User: The target is a nucleotidase from Cbunavirus, possibly just one domain of it, and the binder is a 67-residue minibinder.

Target sequence: MRKLALFDLDNTLNTTCYRKKLVPHHDIRNSAEWLPWHEAFHSEPLNLPLIKTAAAYKDAGFEIAIVSNRDNSLIEETRVKLANAGWPMDCRYHLSSIDDHRHPSQWKLETIQNLLDYAEPIEVHVFDDDKSVLMKLGERFRFNRNVQFIPHNIQFE

Starting binder sequence: MEKFKQREKVIDVSPSDLLRFLRKLAIFYIYDDDSAIKSFKDGDNLKLVITAPSKRMDKLEKALKEE

The two are predicted to dock like this:
């Protein structure tokens, strides 16, 4: 029986407050236009208490995964930065693509729903700064007593 | 109407304790439409800001004091 802990990156494990000038000026729904914004993560501080939390979850038998709109071309740099800060080994990464033009919240919701459909966990914790995604996921489990769903709205600031 | 009044509780929790606390919250259905949990980085810990109807908050506070 599987236990999942899913973690967002931007505004959950790192801040994006310094990226304002990198927001696209045109076609903000085109994910390719956001690549410079995503690339800004290299210098941003990490939420160290939350990284330690993930390690504690892993020790408790949770499968740990990253689910983030960060572009997949940045996956190796992301792995290295998190590992250097103590992120658990052997965690899964589900990152988006510049070729995917869905609204970021819709991509996140669909990606997590697919993970849940596949894994069929008995316990799910989701750490994310996007309350709308957390609320929509909660609707899936509202009347399902077979799955313990724990949403956690994280604010990195 | 007043029995549904929202209350707020702030808890400082270590990373090693967070799972235990969150599981207690789930037992009392804190994650439904009229309840919320927010977390903030606070030094080496996380600051949990919990919002719930007053009656549910009373149950949560009792559960949080138990080991």
């Amino acid at each position: 029986m599987r236990k999942l802990a899913l973690f967002d990156l931007d505004n959950t494990l790192n801040t994006t407050c310094y990226r304002k000038k990198l927001v696209p000026h045109h076609d903000i729904r085109n994910s390719a236009e956001w690549l410079p914004w995503h690339e800004a993560f290299h210098s941003e501080p990490l939420n160290l208490p939350l990284i330690k939390t993930a390690a504690a979850y892993k020790d408790a038998g949770f499968e740990i995964a990253i689910v983030s709109n960060r572009d997949n071309s940045l996956i190796e740099e992301t792995r290295v930065k998190l590992a250097n800060a103590g992120w658990p080994m052997d965690c899964r990464y589900h990152l988006s693509s510049i070729d995917d033009h869905r609204h970021p919240s819709q991509w996140k919701l669909e990606t997590i729903q697919n993970l849940l459909d596949y894994a069929e966990p008995i316990e799910v914790h989701v750490f994310d700064d996007d309350k709308s995604v957390l609320m929509k996921l909660g609707e899936r489990f509202r009347f399902n007593r077979n799955v313990q769903f724990i949403p956690h709205n994280i604010q990195f600031e | 109407m007043e029995k549904f009044k929202q209350r707020e509780k702030v808890i400082d929790v270590s990373p090693s304790d967070l799972l235990r606390f969150l599981r207690k919250l789930a037992i009392f259905y804190i994650y439904d439409d009229d309840s919320a949990i927010k977390s903030f980085k606070d030094g080496d810990n996380l600051k949990l800001v919990i919002t719930a109807p007053s009656k549910r908050m009373d149950k949560l506070e009792k559960a949080l004091k138990e080991e």

Where does the binder sit?

Model: It covers a helical target surface around Pro49, Thr53 and Tyr57, and the neighboring strand and loop from Gln148 to Phe156. The binder's first helix lies across this site, and its second strand pairs with the target's backbone. All structures and binding outcomes here are computed, and none is measured.

User: What does the binder mutant L18Q/I37V do?

Model: Predicted affinity decreases sharply, and no reliable pose emerges. Leu18, in the first helix, rests against target Thr53, while Ile37, in the second strand, makes a backbone hydrogen bond with target Asn153. Valine can make that same bond, so polar glutamine at a packing position is the likelier culprit.

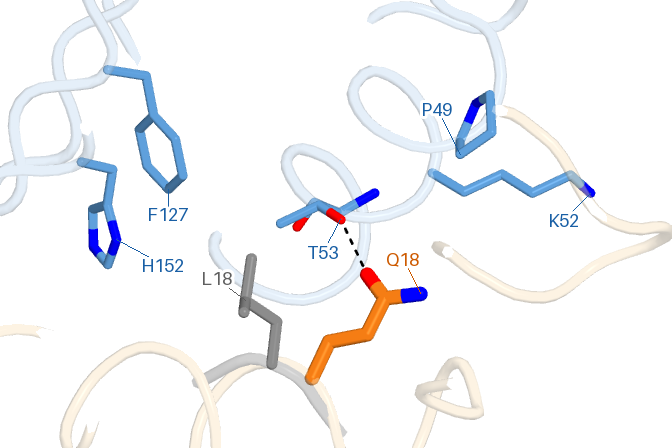
L18Q near target Thr53, Phe127 and His152, with the old side chain gray, the new one orange and target residues blue. Only one of the repeated predictions is pictured each time, with dashes for its possible hydrogen bonds; the description keeps to bonds found in a majority of the models.

User: And R23H/L48T?

Model: The predicted effect is negative. Arg23, in the first helix, forms a salt bridge with target Glu123 and touches Phe62, though it lies near the target's positive Lys3. Histidine hydrogen-bonds to Glu123 instead, probably a weaker substitute, and nearby binder residues lose contacts with target Ile150 and His152. Position 48, in the third strand, has no lasting target contact either way.

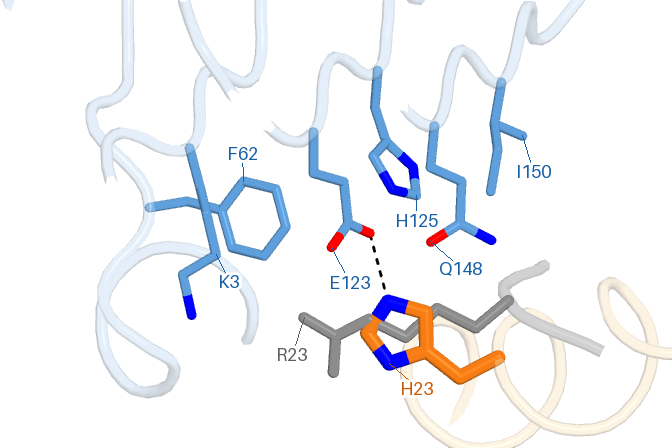
R23H near target Lys3, Phe62 and Glu123.

User: How does L19I/L22Q fare?

Model: It is predicted to diminish binding greatly, leaving the binder's placement uncertain. Both leucines belong to the first helix: Leu19 meets target Tyr57 and Phe62, and Leu22 meets target Ile150 and His152. This largely nonpolar surface may suit glutamine poorly, and isoleucine's branching could also disturb the fit.

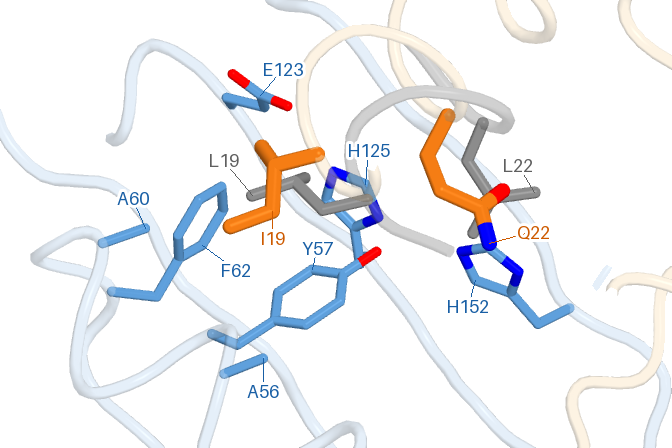
L19I/L22Q near target Tyr57, Phe62 and His152.

User: What about I37V/K38G, in the second strand?

Model: Predicted affinity decreases steeply, with no dependable pose. Lys38 only grazes target Asn153, so its contacts explain little. Glycine may loosen the strand that holds Ile37 against the target's backbone.

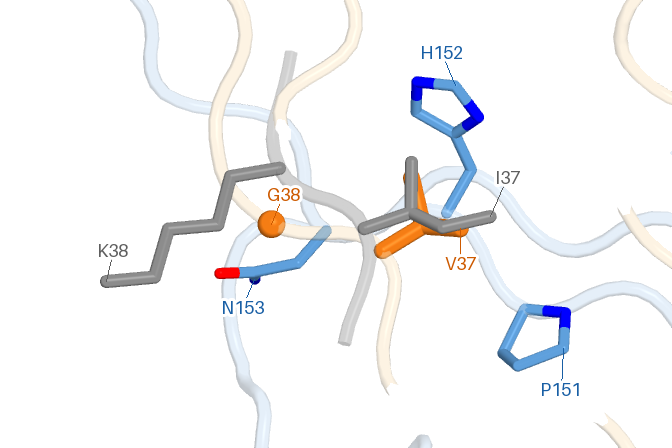
I37V/K38G laid onto the earlier design's pose, near target Pro151, His152 and Asn153.

User: What happens with R23E/F40L?

Model: The predicted effect is strongly negative, and the complex cannot be modelled with confidence. Glutamate puts a negative charge where Arg23 pairs with target Glu123, plausibly turning attraction into repulsion. Leucine also removes the ring that Phe40, in the second strand, lays against target Gln155. Either could contribute.

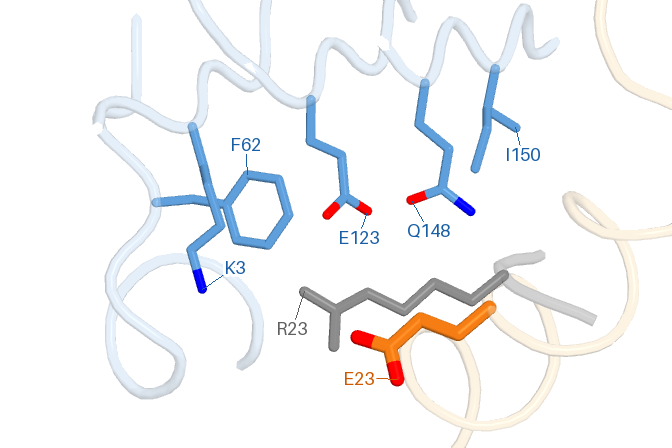
R23E near target Lys3, Phe62 and Glu123.

User: And L22M/D32T?

Model: This mutant is predicted to boost binding and becomes the best design so far. Met22 keeps leucine's contacts with target Ile150 and His152, and binder Leu18 now reaches His152 too. Flexible, nonpolar methionine may settle better into this patch. Loop position 32 holds no steady contact before or after, but its contribution cannot be separated.

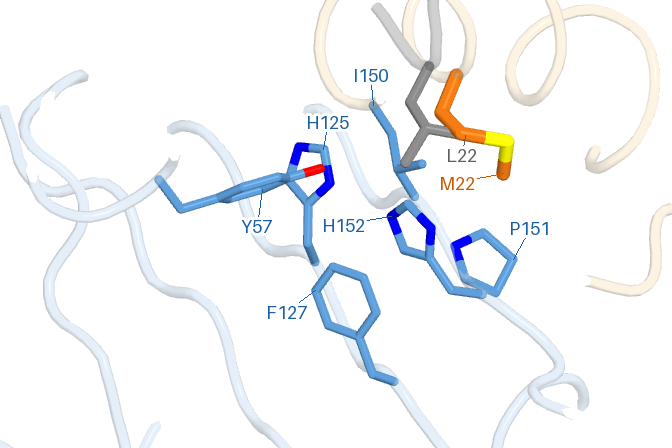
L22M near target Phe127, Ile150 and His152.

User: Building on that, what does L18E/L19M/M22A do?

Model: Predicted affinity decreases heavily, and no convincing pose remains. These helix positions cover target His152, Tyr57, Phe62 and Ile150. Glutamate brings charge into that packing, methionine reshapes it, and alanine probably leaves a gap, so the loss cannot be assigned to one replacement.

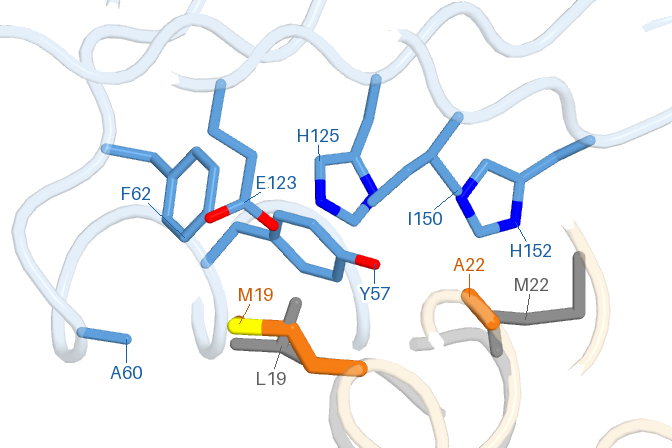
L19M/M22A near target Tyr57, Phe62, Ile150 and His152.

User: How about P15Y/I37R/F40M?

Model: A large negative effect is predicted, with the pose unresolved. Pro15, in the first helix, nestles against target Pro49, Lys52 and Thr53, where tyrosine may be too bulky. In the strand, Ile37 by now only brushes target Asn153, but arginine adds charge there, and methionine replaces the ring against target Gln155.

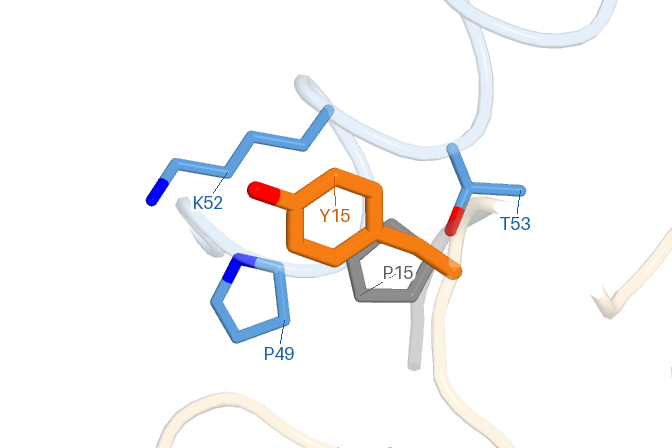
P15Y near target Pro49, Lys52 and Thr53.

User: What is the result of A26N/S39I?

Model: Predicted affinity increases, making this the best design so far. Ile39 keeps serine's backbone hydrogen bonds with target Asn153 and Gln155 and adds side-chain packing against His152 and Ile154. A strand-friendly, hydrophobic residue plausibly fills space that serine leaves open. Asn26, in the first helix, touches target Ile150 as alanine does, and may share the credit. Binder Pro15 also trades its packing against target Thr53 for a backbone hydrogen bond.

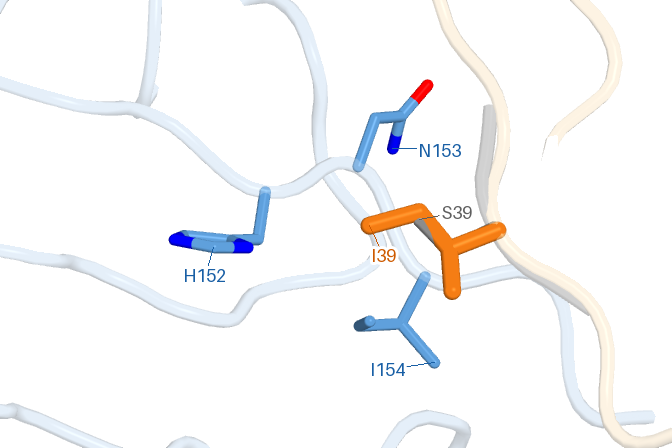
S39I near target His152, Asn153 and Ile154.

User: With those kept, what about Y31L/K38L/D44E?

Model: It is predicted to diminish binding severely, and no trustworthy pose appears. Lys38 now lies against target Gln155. In the binder's loops, Tyr31 has no persistent contact in this design and Asp44 just skims target Pro49. These sparse contacts do not account for so large a loss.

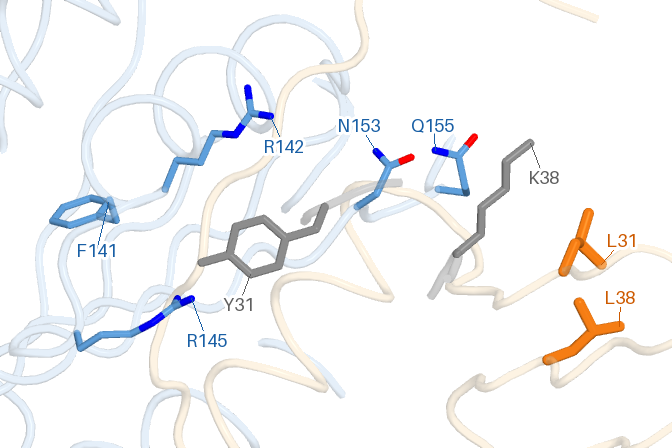
Y31L/K38L laid onto the earlier design's pose, near target Phe141, Arg142, Asn153 and Gln155.

User: And I37V/K38L/K41P?

Model: Predicted affinity is essentially unchanged, so these second-strand replacements are not kept. Val37 grazes target Asn153 as isoleucine does, and Leu38 touches Asn153 as well as Gln155. Pro41 retains lysine's contacts with target Pro49 and Phe156 and adds Asn47. All three are tolerated together, but the extra contacts bring no net gain.

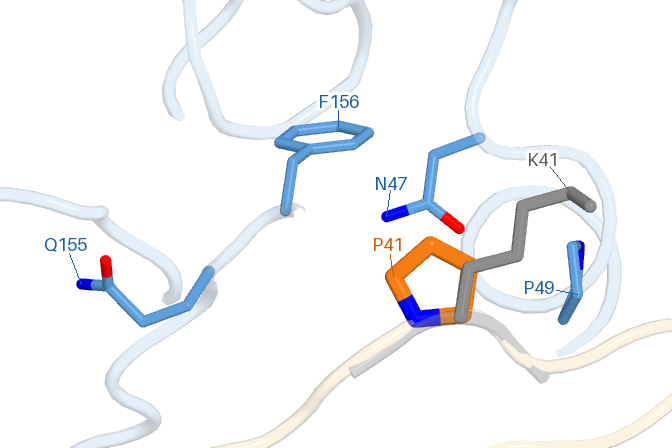
K41P near target Asn47, Pro49 and Phe156.

User: What does Y31L/K38L do without D44E?

Model: The predicted effect is strongly negative, again without a credible pose, so the loss does not require D44E. Leu38, which replaces the lysine against target Gln155, is tolerated in the previous mutant, so suspicion falls on Y31L. Despite lacking a steady contact here, tyrosine may support the loop in a way leucine cannot.

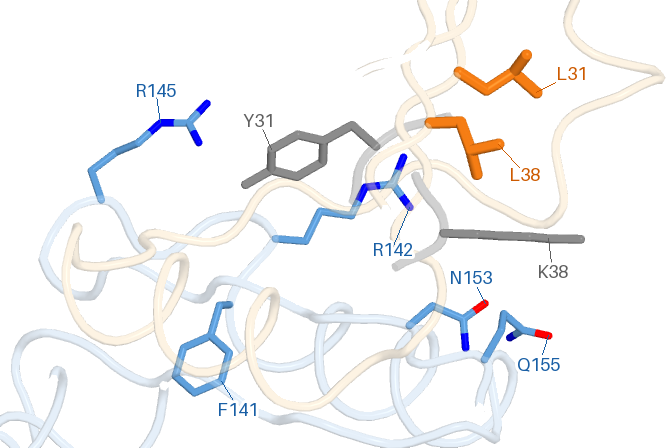
Y31L/K38L laid onto the earlier design's pose, near target Arg142, Arg145, Asn153 and Gln155.

User: How does L18I/L46K turn out?

Model: Predicted affinity decreases drastically, and the binder finds no well-defined position. Leu18 spans target Thr53 and His152, while Leu46, in the third strand, leans on target Pro49. Isoleucine changes the shape of the first contact and lysine brings charge to the second. Either may spoil close packing.

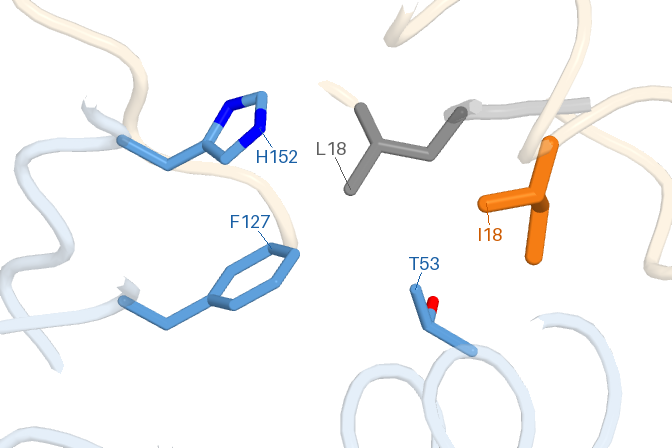
L18I near target Thr53, Phe127 and His152.

User: And R23G/D33I?

Model: This pair is predicted to diminish binding. Glycine gives up Arg23's salt bridge with target Glu123 and its contact with Ile150, and may also weaken the helix. Loop residue Asp33 pairs with target Arg142 in the starting design, but by now has no stable contact, nor does isoleucine. That makes R23G the likelier cause.

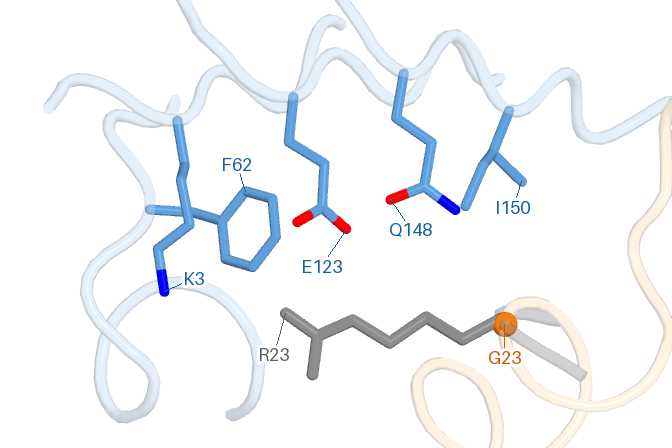
R23G near target Lys3, Glu123 and Ile150.

User: What about R23E/I39F/F40N?

Model: The predicted effect is very negative, and no pose is well supported. Glutamate again faces the like charge of target Glu123. Phenylalanine may crowd the space Ile39 fills beside target His152 and Ile154, and asparagine removes the ring against target Gln155. Their separate costs are unknown.

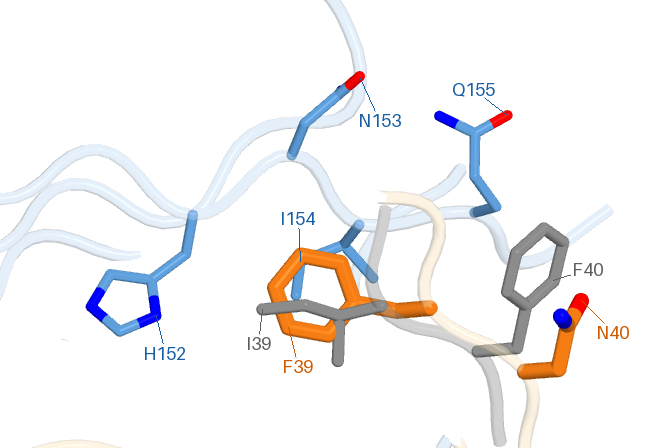
I39F/F40N laid onto the earlier design's pose, near target His152, Asn153, Ile154 and Gln155.

User: What happens with N26S/Y29V/I37V?

Model: Predicted affinity decreases markedly, and the binder shifts. Ser26 still touches target Ile150 and adds Pro151, and Val37 makes a backbone hydrogen bond with target Asn153. However, binder Pro15 loses its contacts with target Pro49 and Thr53, and Leu18 leaves target His152. Helix position 29 has no steady contact either way. The looser helix may explain the loss, but which replacement triggers it is unclear.

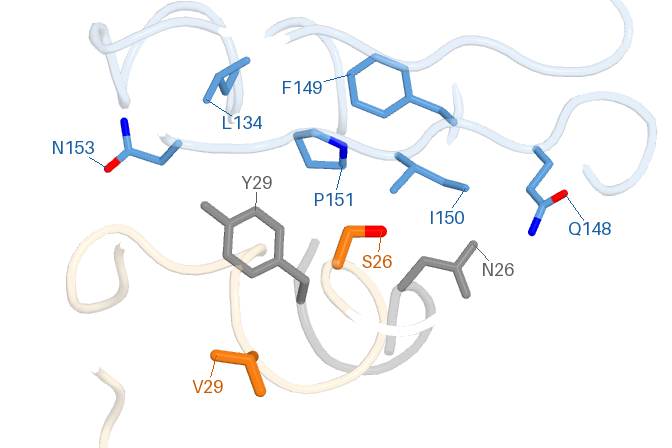
N26S/Y29V near target Phe149, Ile150 and Pro151.

User: And Y29V/K41P/D44E?

Model: The predicted effect is positive, and all three replacements are kept. Pro41 adds target Asn47 to lysine's contacts with Pro49 and Phe156. Val29 stays clear of the target, and Glu44, like aspartate, only skims target Pro49. Binder Tyr31 now packs against target Gly138 and hydrogen-bonds to its backbone, perhaps because its loop settles differently. Each replacement also appears in a mutant with no gain, so none earns the credit alone.

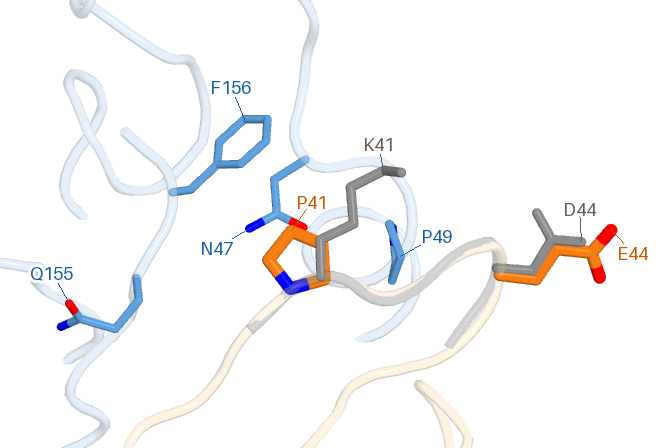
K41P/D44E near target Asn47, Pro49 and Phe156.

User: Which design is best overall?

Model: The one just described, carrying L22M/A26N/Y29V/D32T/S39I/K41P/D44E. Its predicted affinity is far higher than the starting design's, and its interface is modelled with confidence.

Final binder sequence: MEKFKQREKVIDVSPSDLLRFMRKLNIFVIYTDDSAIKIFPDGENLKLVITAPSKRMDKLEKALKEE

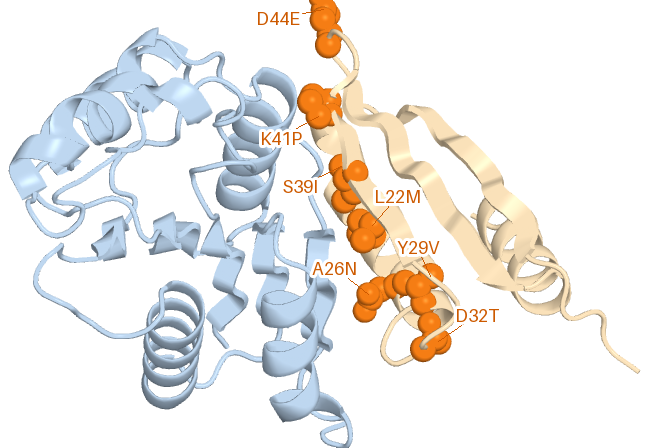
The whole final complex, with the target pale blue, the binder pale orange and side chains that differ from the start as orange spheres.

User: What does this target want from a binder?

Model: The predictions favor a helix with a closely fitting nonpolar face. Compact Pro15 sits by target Pro49, Leu18 by Thr53 and His152, Leu19 by Tyr57 and Phe62, and Met22 by Ile150 and His152. Further along the binder, positively charged Arg23 pairs with target Glu123, Asn26 hydrogen-bonds to the backbone of target Phe149, and Tyr31 offers a ring and a hydrogen bond near target Gly138.

They also favor a strand paired with target Asn153 and Gln155, with branched, hydrophobic Ile39 against target His152 and Ile154, and aromatic Phe40 against target Gln155. Binder Pro41 and Leu46 supply nonpolar packing around target Pro49.

They disfavor polar or charged residues at binder positions 18, 22 and 46, loss or reversal of the charge at 23, leucine at 31, glycine at 38, and large rings at 15 or 39. Because every mutant combines replacements, these preferences for individual positions remain inferences.